The binder covered a patch of the copper amine oxidase N-terminal domain-containing protein from Paenibacillus sp. N3.4, pairing with an exposed strand and reaching over nearby aromatic side chains and a short helix. Nothing here was measured: every structure and outcome is a prediction.

Target sequence: MAKAETIQLDLLTNDSLKSPEGVTLVPLRKVAEGLGYEVKWITSEFAAELNKGAEWTNVIVGKNAYFYGKLAPITLEAAPVIQNESLYVPLTFVSDILHADVRNGDSGDIHIEKLK

Starting binder, 78 residues: GIEVKMINKEYEGIARFESEDNTLNVDLDFTLKKTGRKVSGTFTLKNFKDIVDDDDPSELFKIIYKKAREIEKKQLLQ

Initially, the backbone of binder Lys5 and Ile7 hydrogen-bonded to the target strand around Ile82. Binder Ile2, Phe17, Leu24 and Leu60 gathered around target Phe46, a long loop passed target Thr43, Trp41 and Arg29, and a helix met target Asn84 and Glu85. Every replacement below was made in the binder, starting from the parent, the best design up to that point.

## Design 1

Changing glutamate 3 to glutamine and valine 52 to methionine left the score about level. The longer methionine reached target Trp41 as well as Thr43, to no evident benefit, while position 3 still only grazed target Gly62.

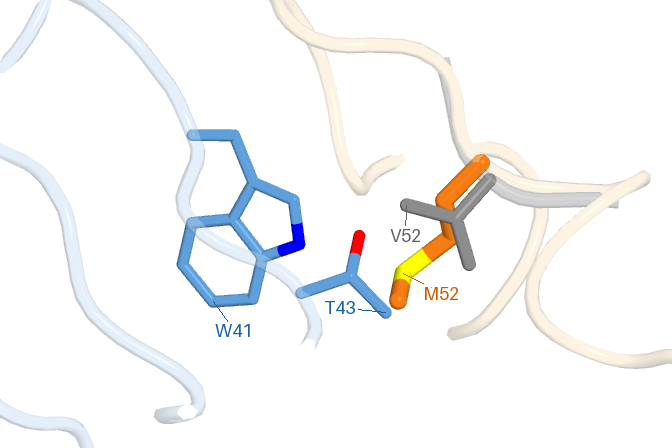
Valine 52 to methionine beside target Trp41 and Thr43, with the old side chain gray, the new one orange and target residues blue. Only one of the repeated predictions is pictured each time, with dashes for its possible hydrogen bonds; some don't hold up in repeat predictions, and the text doesn't count them.

## Design 2

With lysine 5 to glutamine, proline 57 to glycine and lysine 62 to arginine, the modelled interface deteriorated. Arginine formed a salt bridge with target Glu85 and glutamine preserved the strand pairing, but glycine gave up most of proline's contact with target Trp41.

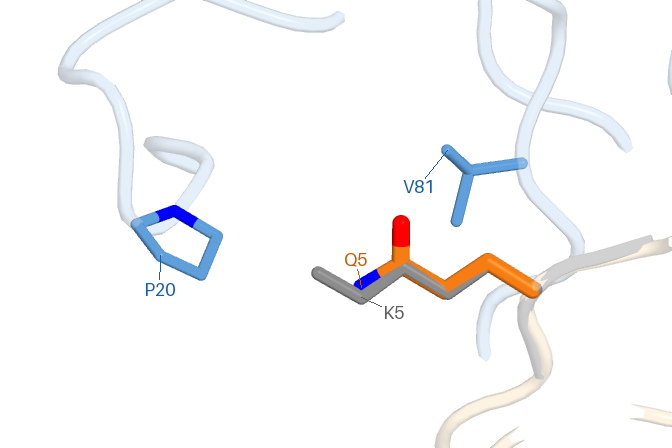
Lysine 5 to glutamine near target Pro20 and Val81.

## Design 3

This design took phenylalanine 17 to leucine, aspartate 54 to asparagine and aspartate 56 to serine, and scored far below the parent. Leucine still met target Phe46, but position 54 lost its backbone hydrogen bond to target Trp41. Removing two negative charges from the loop near target Arg29 may have been costly.

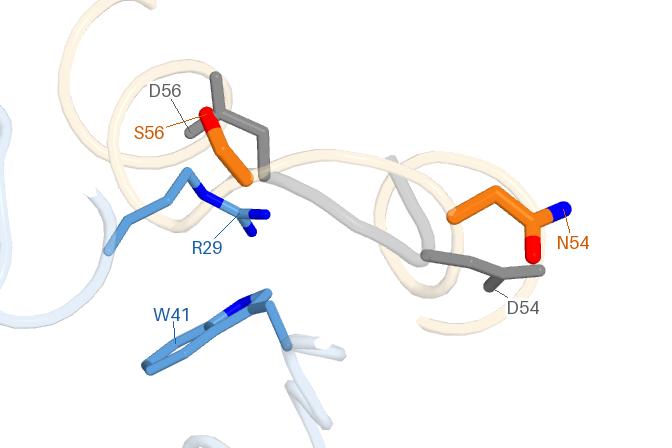
Aspartate 54 to asparagine and aspartate 56 to serine near target Arg29 and Trp41.

## Design 4

Isoleucine 7 to phenylalanine, valine 52 to proline and proline 57 to methionine made binding less likely, by the model. The new ring added contact with target Leu17 and Val81, but the loop replacements let go of target Thr43 and Trp41, perhaps because moving a rigid proline reshaped the loop.

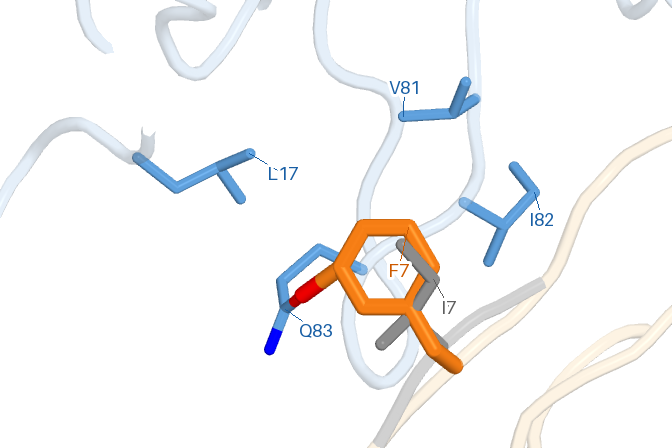
Isoleucine 7 to phenylalanine with target Leu17, Val81, Ile82 and Gln83.

## Design 5

Phenylalanine 48 to tyrosine and aspartate 55 to asparagine made no real difference to the score. Either ring rested on target Thr43, and position 55 bonded to target Arg29 through its backbone, which needs no particular side chain.

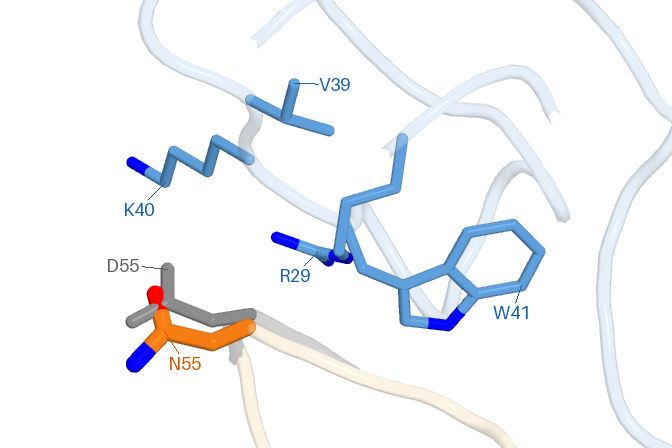
Aspartate 55 to asparagine near target Arg29, Val39, Lys40 and Trp41.

## Design 6

Pairing phenylalanine 17 to leucine with phenylalanine 48 to tyrosine improved the modelled interface, and this became the parent. The two positions kept their target partners, Phe46 and Thr43 respectively, so the contacts hardly explain the gain. Binder Ser58 met target Glu85, while binder Asp54 lost its bond to target Trp41, suggesting that this loss alone did not account for design 3.

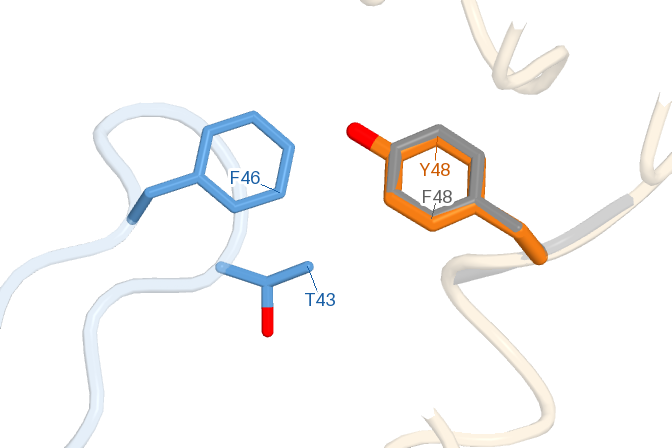
Phenylalanine 48 to tyrosine beside target Thr43 and Phe46.

## Design 7

Tyrosine 48 to leucine, lysine 62 to arginine and tyrosine 65 to serine scored below the parent. Leucine still touched target Thr43, and arginine target Glu85. Serine hydrogen-bonded to Glu85 but abandoned tyrosine's packing and hydrogen bond with target Asn84, which a short side chain probably could not reach.

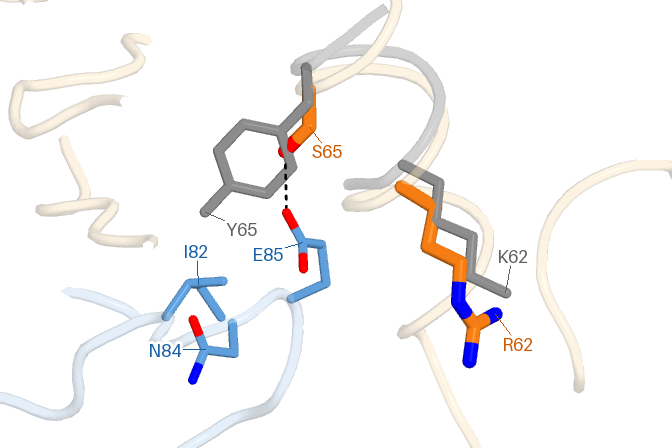
Tyrosine 65 to serine and lysine 62 to arginine near target Ile82, Asn84 and Glu85.

## Design 8

After leucine 24 to glutamate and valine 52 to phenylalanine, the modelled interface deteriorated sharply. Position 52 left target Trp41, and position 24 now pressed a carboxylate against target Phe46. Burying a charge against a nonpolar ring is usually expensive, making glutamate the likelier cause.

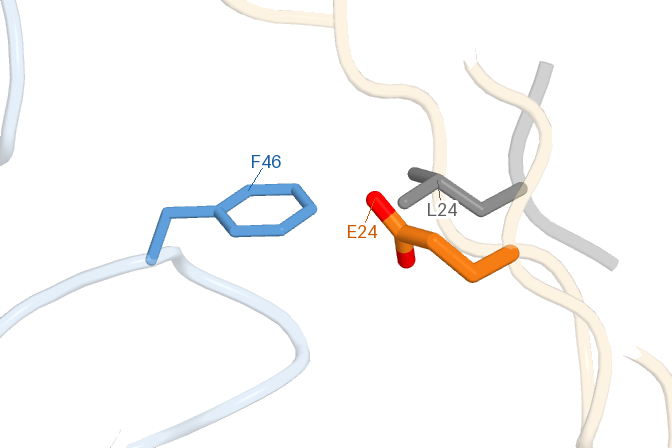
Leucine 24 to glutamate against target Phe46.

## Design 9

A design with glutamate 3 to lysine, aspartate 55 to valine and proline 57 to serine was less likely to bind, by the model. Position 55 kept its bond to target Arg29, and position 57 still lay against target Trp41. The contacts offer no clear explanation.

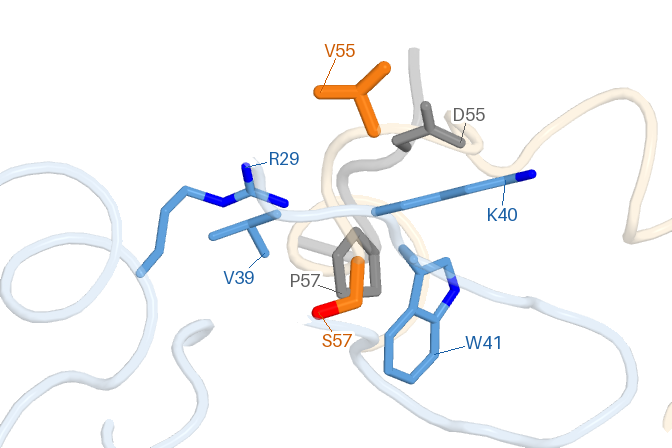
Aspartate 55 to valine and proline 57 to serine near target Arg29, Val39, Lys40 and Trp41.

## Design 10

The score fell below the parent's with valine 4 to alanine, asparagine 8 to aspartate and tyrosine 65 to arginine. Alanine lost valine's packing on target Val61 and Gly62, and aspartate put a like charge near target Glu85. Arginine traded tyrosine's hold on target Asn84 for a salt bridge to Glu85, apparently too little compensation.

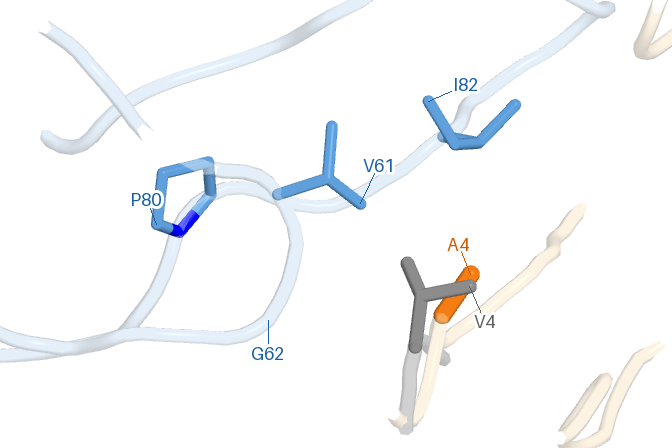
Valine 4 to alanine with target Val61, Gly62, Pro80 and Ile82.

## Design 11

Glutamate 3 to aspartate, lysine 5 to threonine and phenylalanine 61 to tyrosine lowered the predicted chance of binding. All three kept their contacts, leaving the cause unclear, though tyrosine's hydroxyl may have been unwelcome near the nonpolar target Ile82.

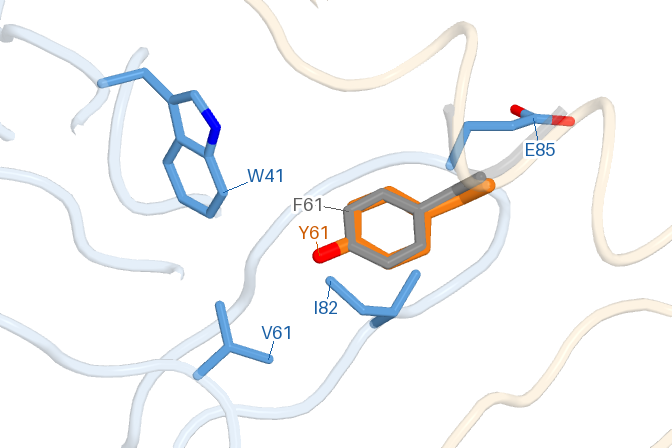
Phenylalanine 61 to tyrosine among target Trp41, Val61, Ile82 and Glu85.

## Design 12

Serine 19 to leucine, valine 52 to phenylalanine and proline 57 to glycine scored above the parent and were carried forward. Serine had only brushed target Phe46, whereas leucine packed against both it and target Ser44. Binder Leu60 returned to Phe46, and binder Tyr48 hydrogen-bonded to the backbone of target Thr43. Both loop replacements gave up packing on target Trp41, so fuller nonpolar cover of Phe46 is the more plausible benefit.

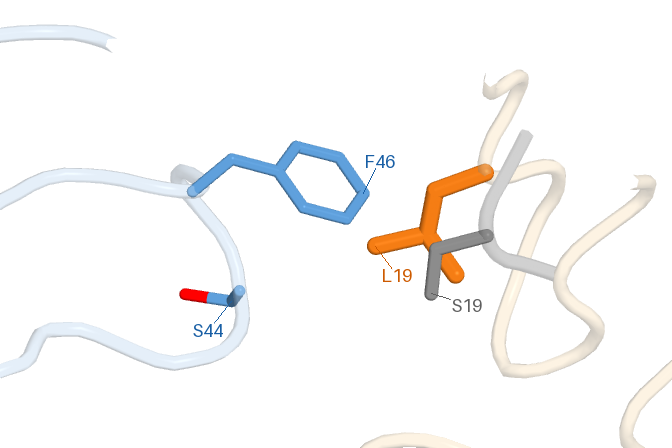
Serine 19 to leucine beside target Ser44 and Phe46.

## Design 13

With glutamate 3 to glycine, leucine 19 to valine and leucine 24 to isoleucine, the design scored much like its parent, which stayed. Both branched side chains still met target Phe46, suggesting some latitude among aliphatic residues, although binder Tyr48 lost its hydrogen bond to target Thr43.

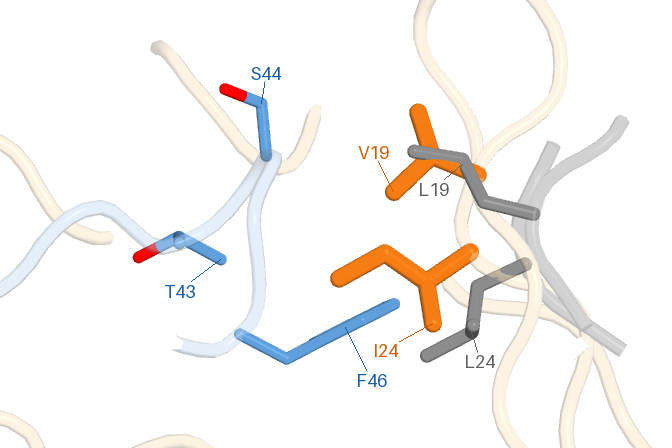
Leucine 19 to valine and leucine 24 to isoleucine near target Thr43, Ser44 and Phe46.

## Design 14

The modelled interface deteriorated with glutamate 3 to valine and leucine 17 to tryptophan. Position 3 remained peripheral. Tryptophan reached beyond target Phe46 to Val61 and Ile82, but binder Leu60 lost contact with Phe46, possibly a sign of crowding.

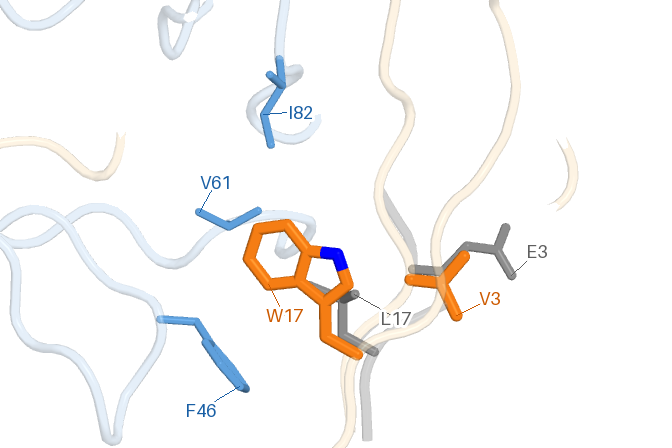
Leucine 17 to tryptophan and glutamate 3 to valine, with target Phe46, Val61 and Ile82.

## Design 15

Isoleucine 2 to asparagine, lysine 49 to leucine and lysine 74 to glutamate made binding more likely, by the model, and gave a new parent. Asparagine exchanged packing on target Phe46 and Val61 for a hydrogen bond to the Val61 backbone, and leucine extended its position's contact from target Ser44 to Thr43. The backbones of binder Gly1 and Asp56 bonded to target Lys63 and Arg29, respectively. Position 74 stayed off the interface, and no replacement can be credited alone.

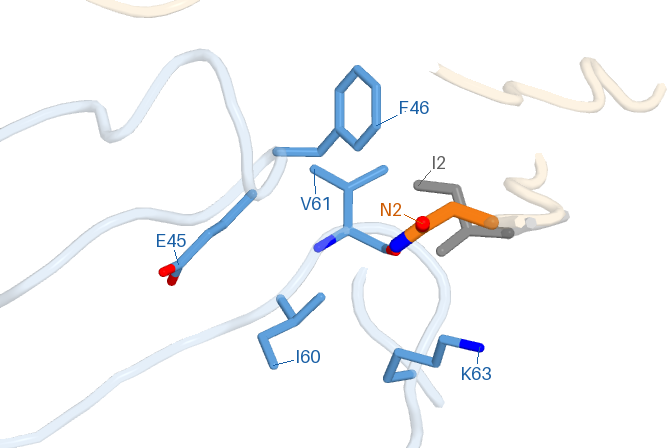
Isoleucine 2 to asparagine near target Glu45, Phe46, Ile60, Val61 and Lys63.

## Design 16

Lysine 5 to tryptophan and phenylalanine 61 to lysine scored far below the parent. The model could no longer place the binder reliably, so the new contacts are unknown. Phenylalanine had covered target Val61 and Ile82, a greasy spot probably ill suited to a charge, though the bulky tryptophan in the pairing strand may share the blame.

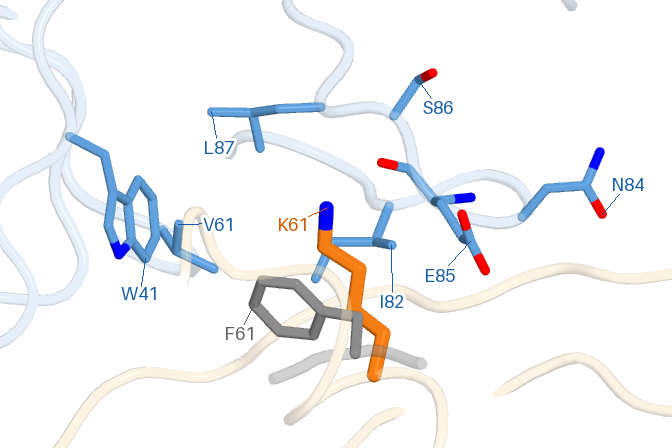
Phenylalanine 61 to lysine, with target Trp41, Val61, Ile82 and Asn84 to Leu87.

## Design 17

Leucine 19 to isoleucine and phenylalanine 61 to tyrosine left the design less likely to bind, by the model. Isoleucine kept leucine's partners, but tyrosine touched target Glu85 instead of Val61, and the backbone bonds to target Lys63 and Arg29 disappeared. Together with design 11, this hints that a hydroxyl suits position 61 poorly.

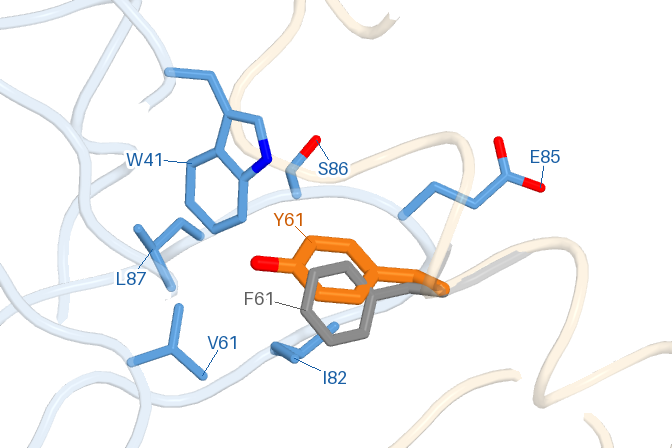
Phenylalanine 61 to tyrosine near target Trp41, Val61, Ile82 and Glu85 to Leu87.

## Design 18

With isoleucine 7 to methionine, lysine 9 to arginine and leucine 19 to phenylalanine, the modelled interface deteriorated greatly. Methionine kept the strand pairing, arginine only skimmed target Asn84, and phenylalanine still met target Ser44 and Phe46. The backbone bonds to target Lys63 and Arg29 were lost. The larger ring may have crowded the site, but the contacts do not explain so large a drop.

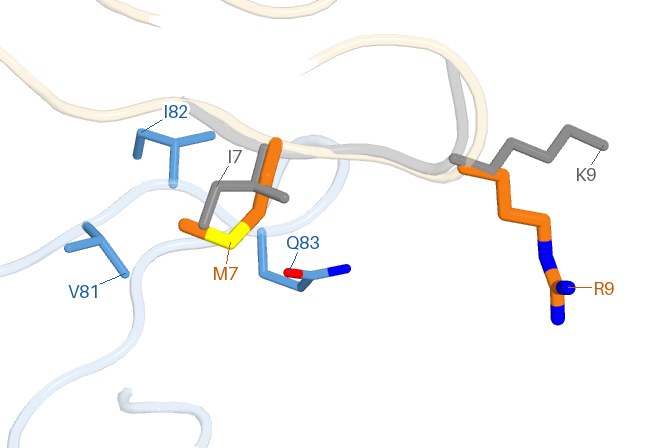
Isoleucine 7 to methionine and lysine 9 to arginine, with target Val81, Ile82 and Gln83.

## What this target wants

Design 15 was the best overall, carrying the replacements from designs 6 and 12 along with its own. It scored far above the start, with a confidently predicted interface.

Final sequence: GNEVKMINKEYEGIARLELEDNTLNVDLDFTLKKTGRKVSGTFTLKNYLDIFDDDDGSELFKIIYKKAREIEKEQLLQ

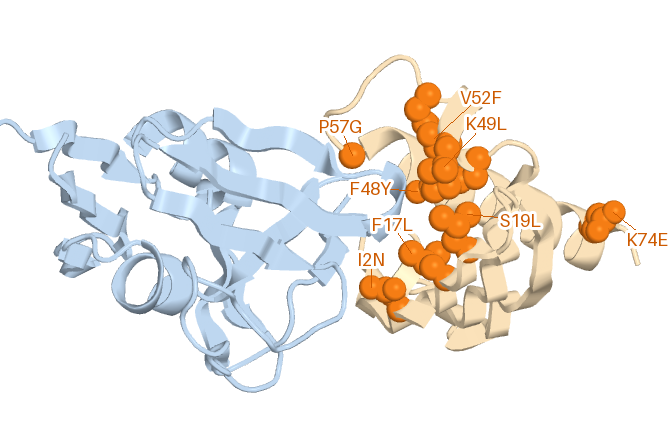
The final complex, with the target pale blue, the binder pale orange and side chains that differ from the start as orange spheres.

The predictions favor a binder strand whose positions 5 and 7 pair through the backbone with target Ile82 and Asn84, supported by binder Val4 and Met6 on target Val61 and Ile82. Around target Phe46, they favor medium-sized aliphatic side chains at binder positions 17, 19, 24 and 60.

In the binder's helix, they favor phenylalanine at 61 over target Val61 and Ile82, and tyrosine at 65 against target Asn84. At the rim, the best model used binder Tyr48 and Leu49 on target Thr43, and binder Asn2 on the backbone of target Val61.

Since replacements always came in groups, the warnings are inferences. The predictions argue against charges at binder positions 24 and 61, tryptophan at 17, phenylalanine at 19, shrinking 4 or 65, and removing the loop's aspartates at 54 and 56 together. They gave no sign that a new salt bridge to target Glu85 could make up for lost packing.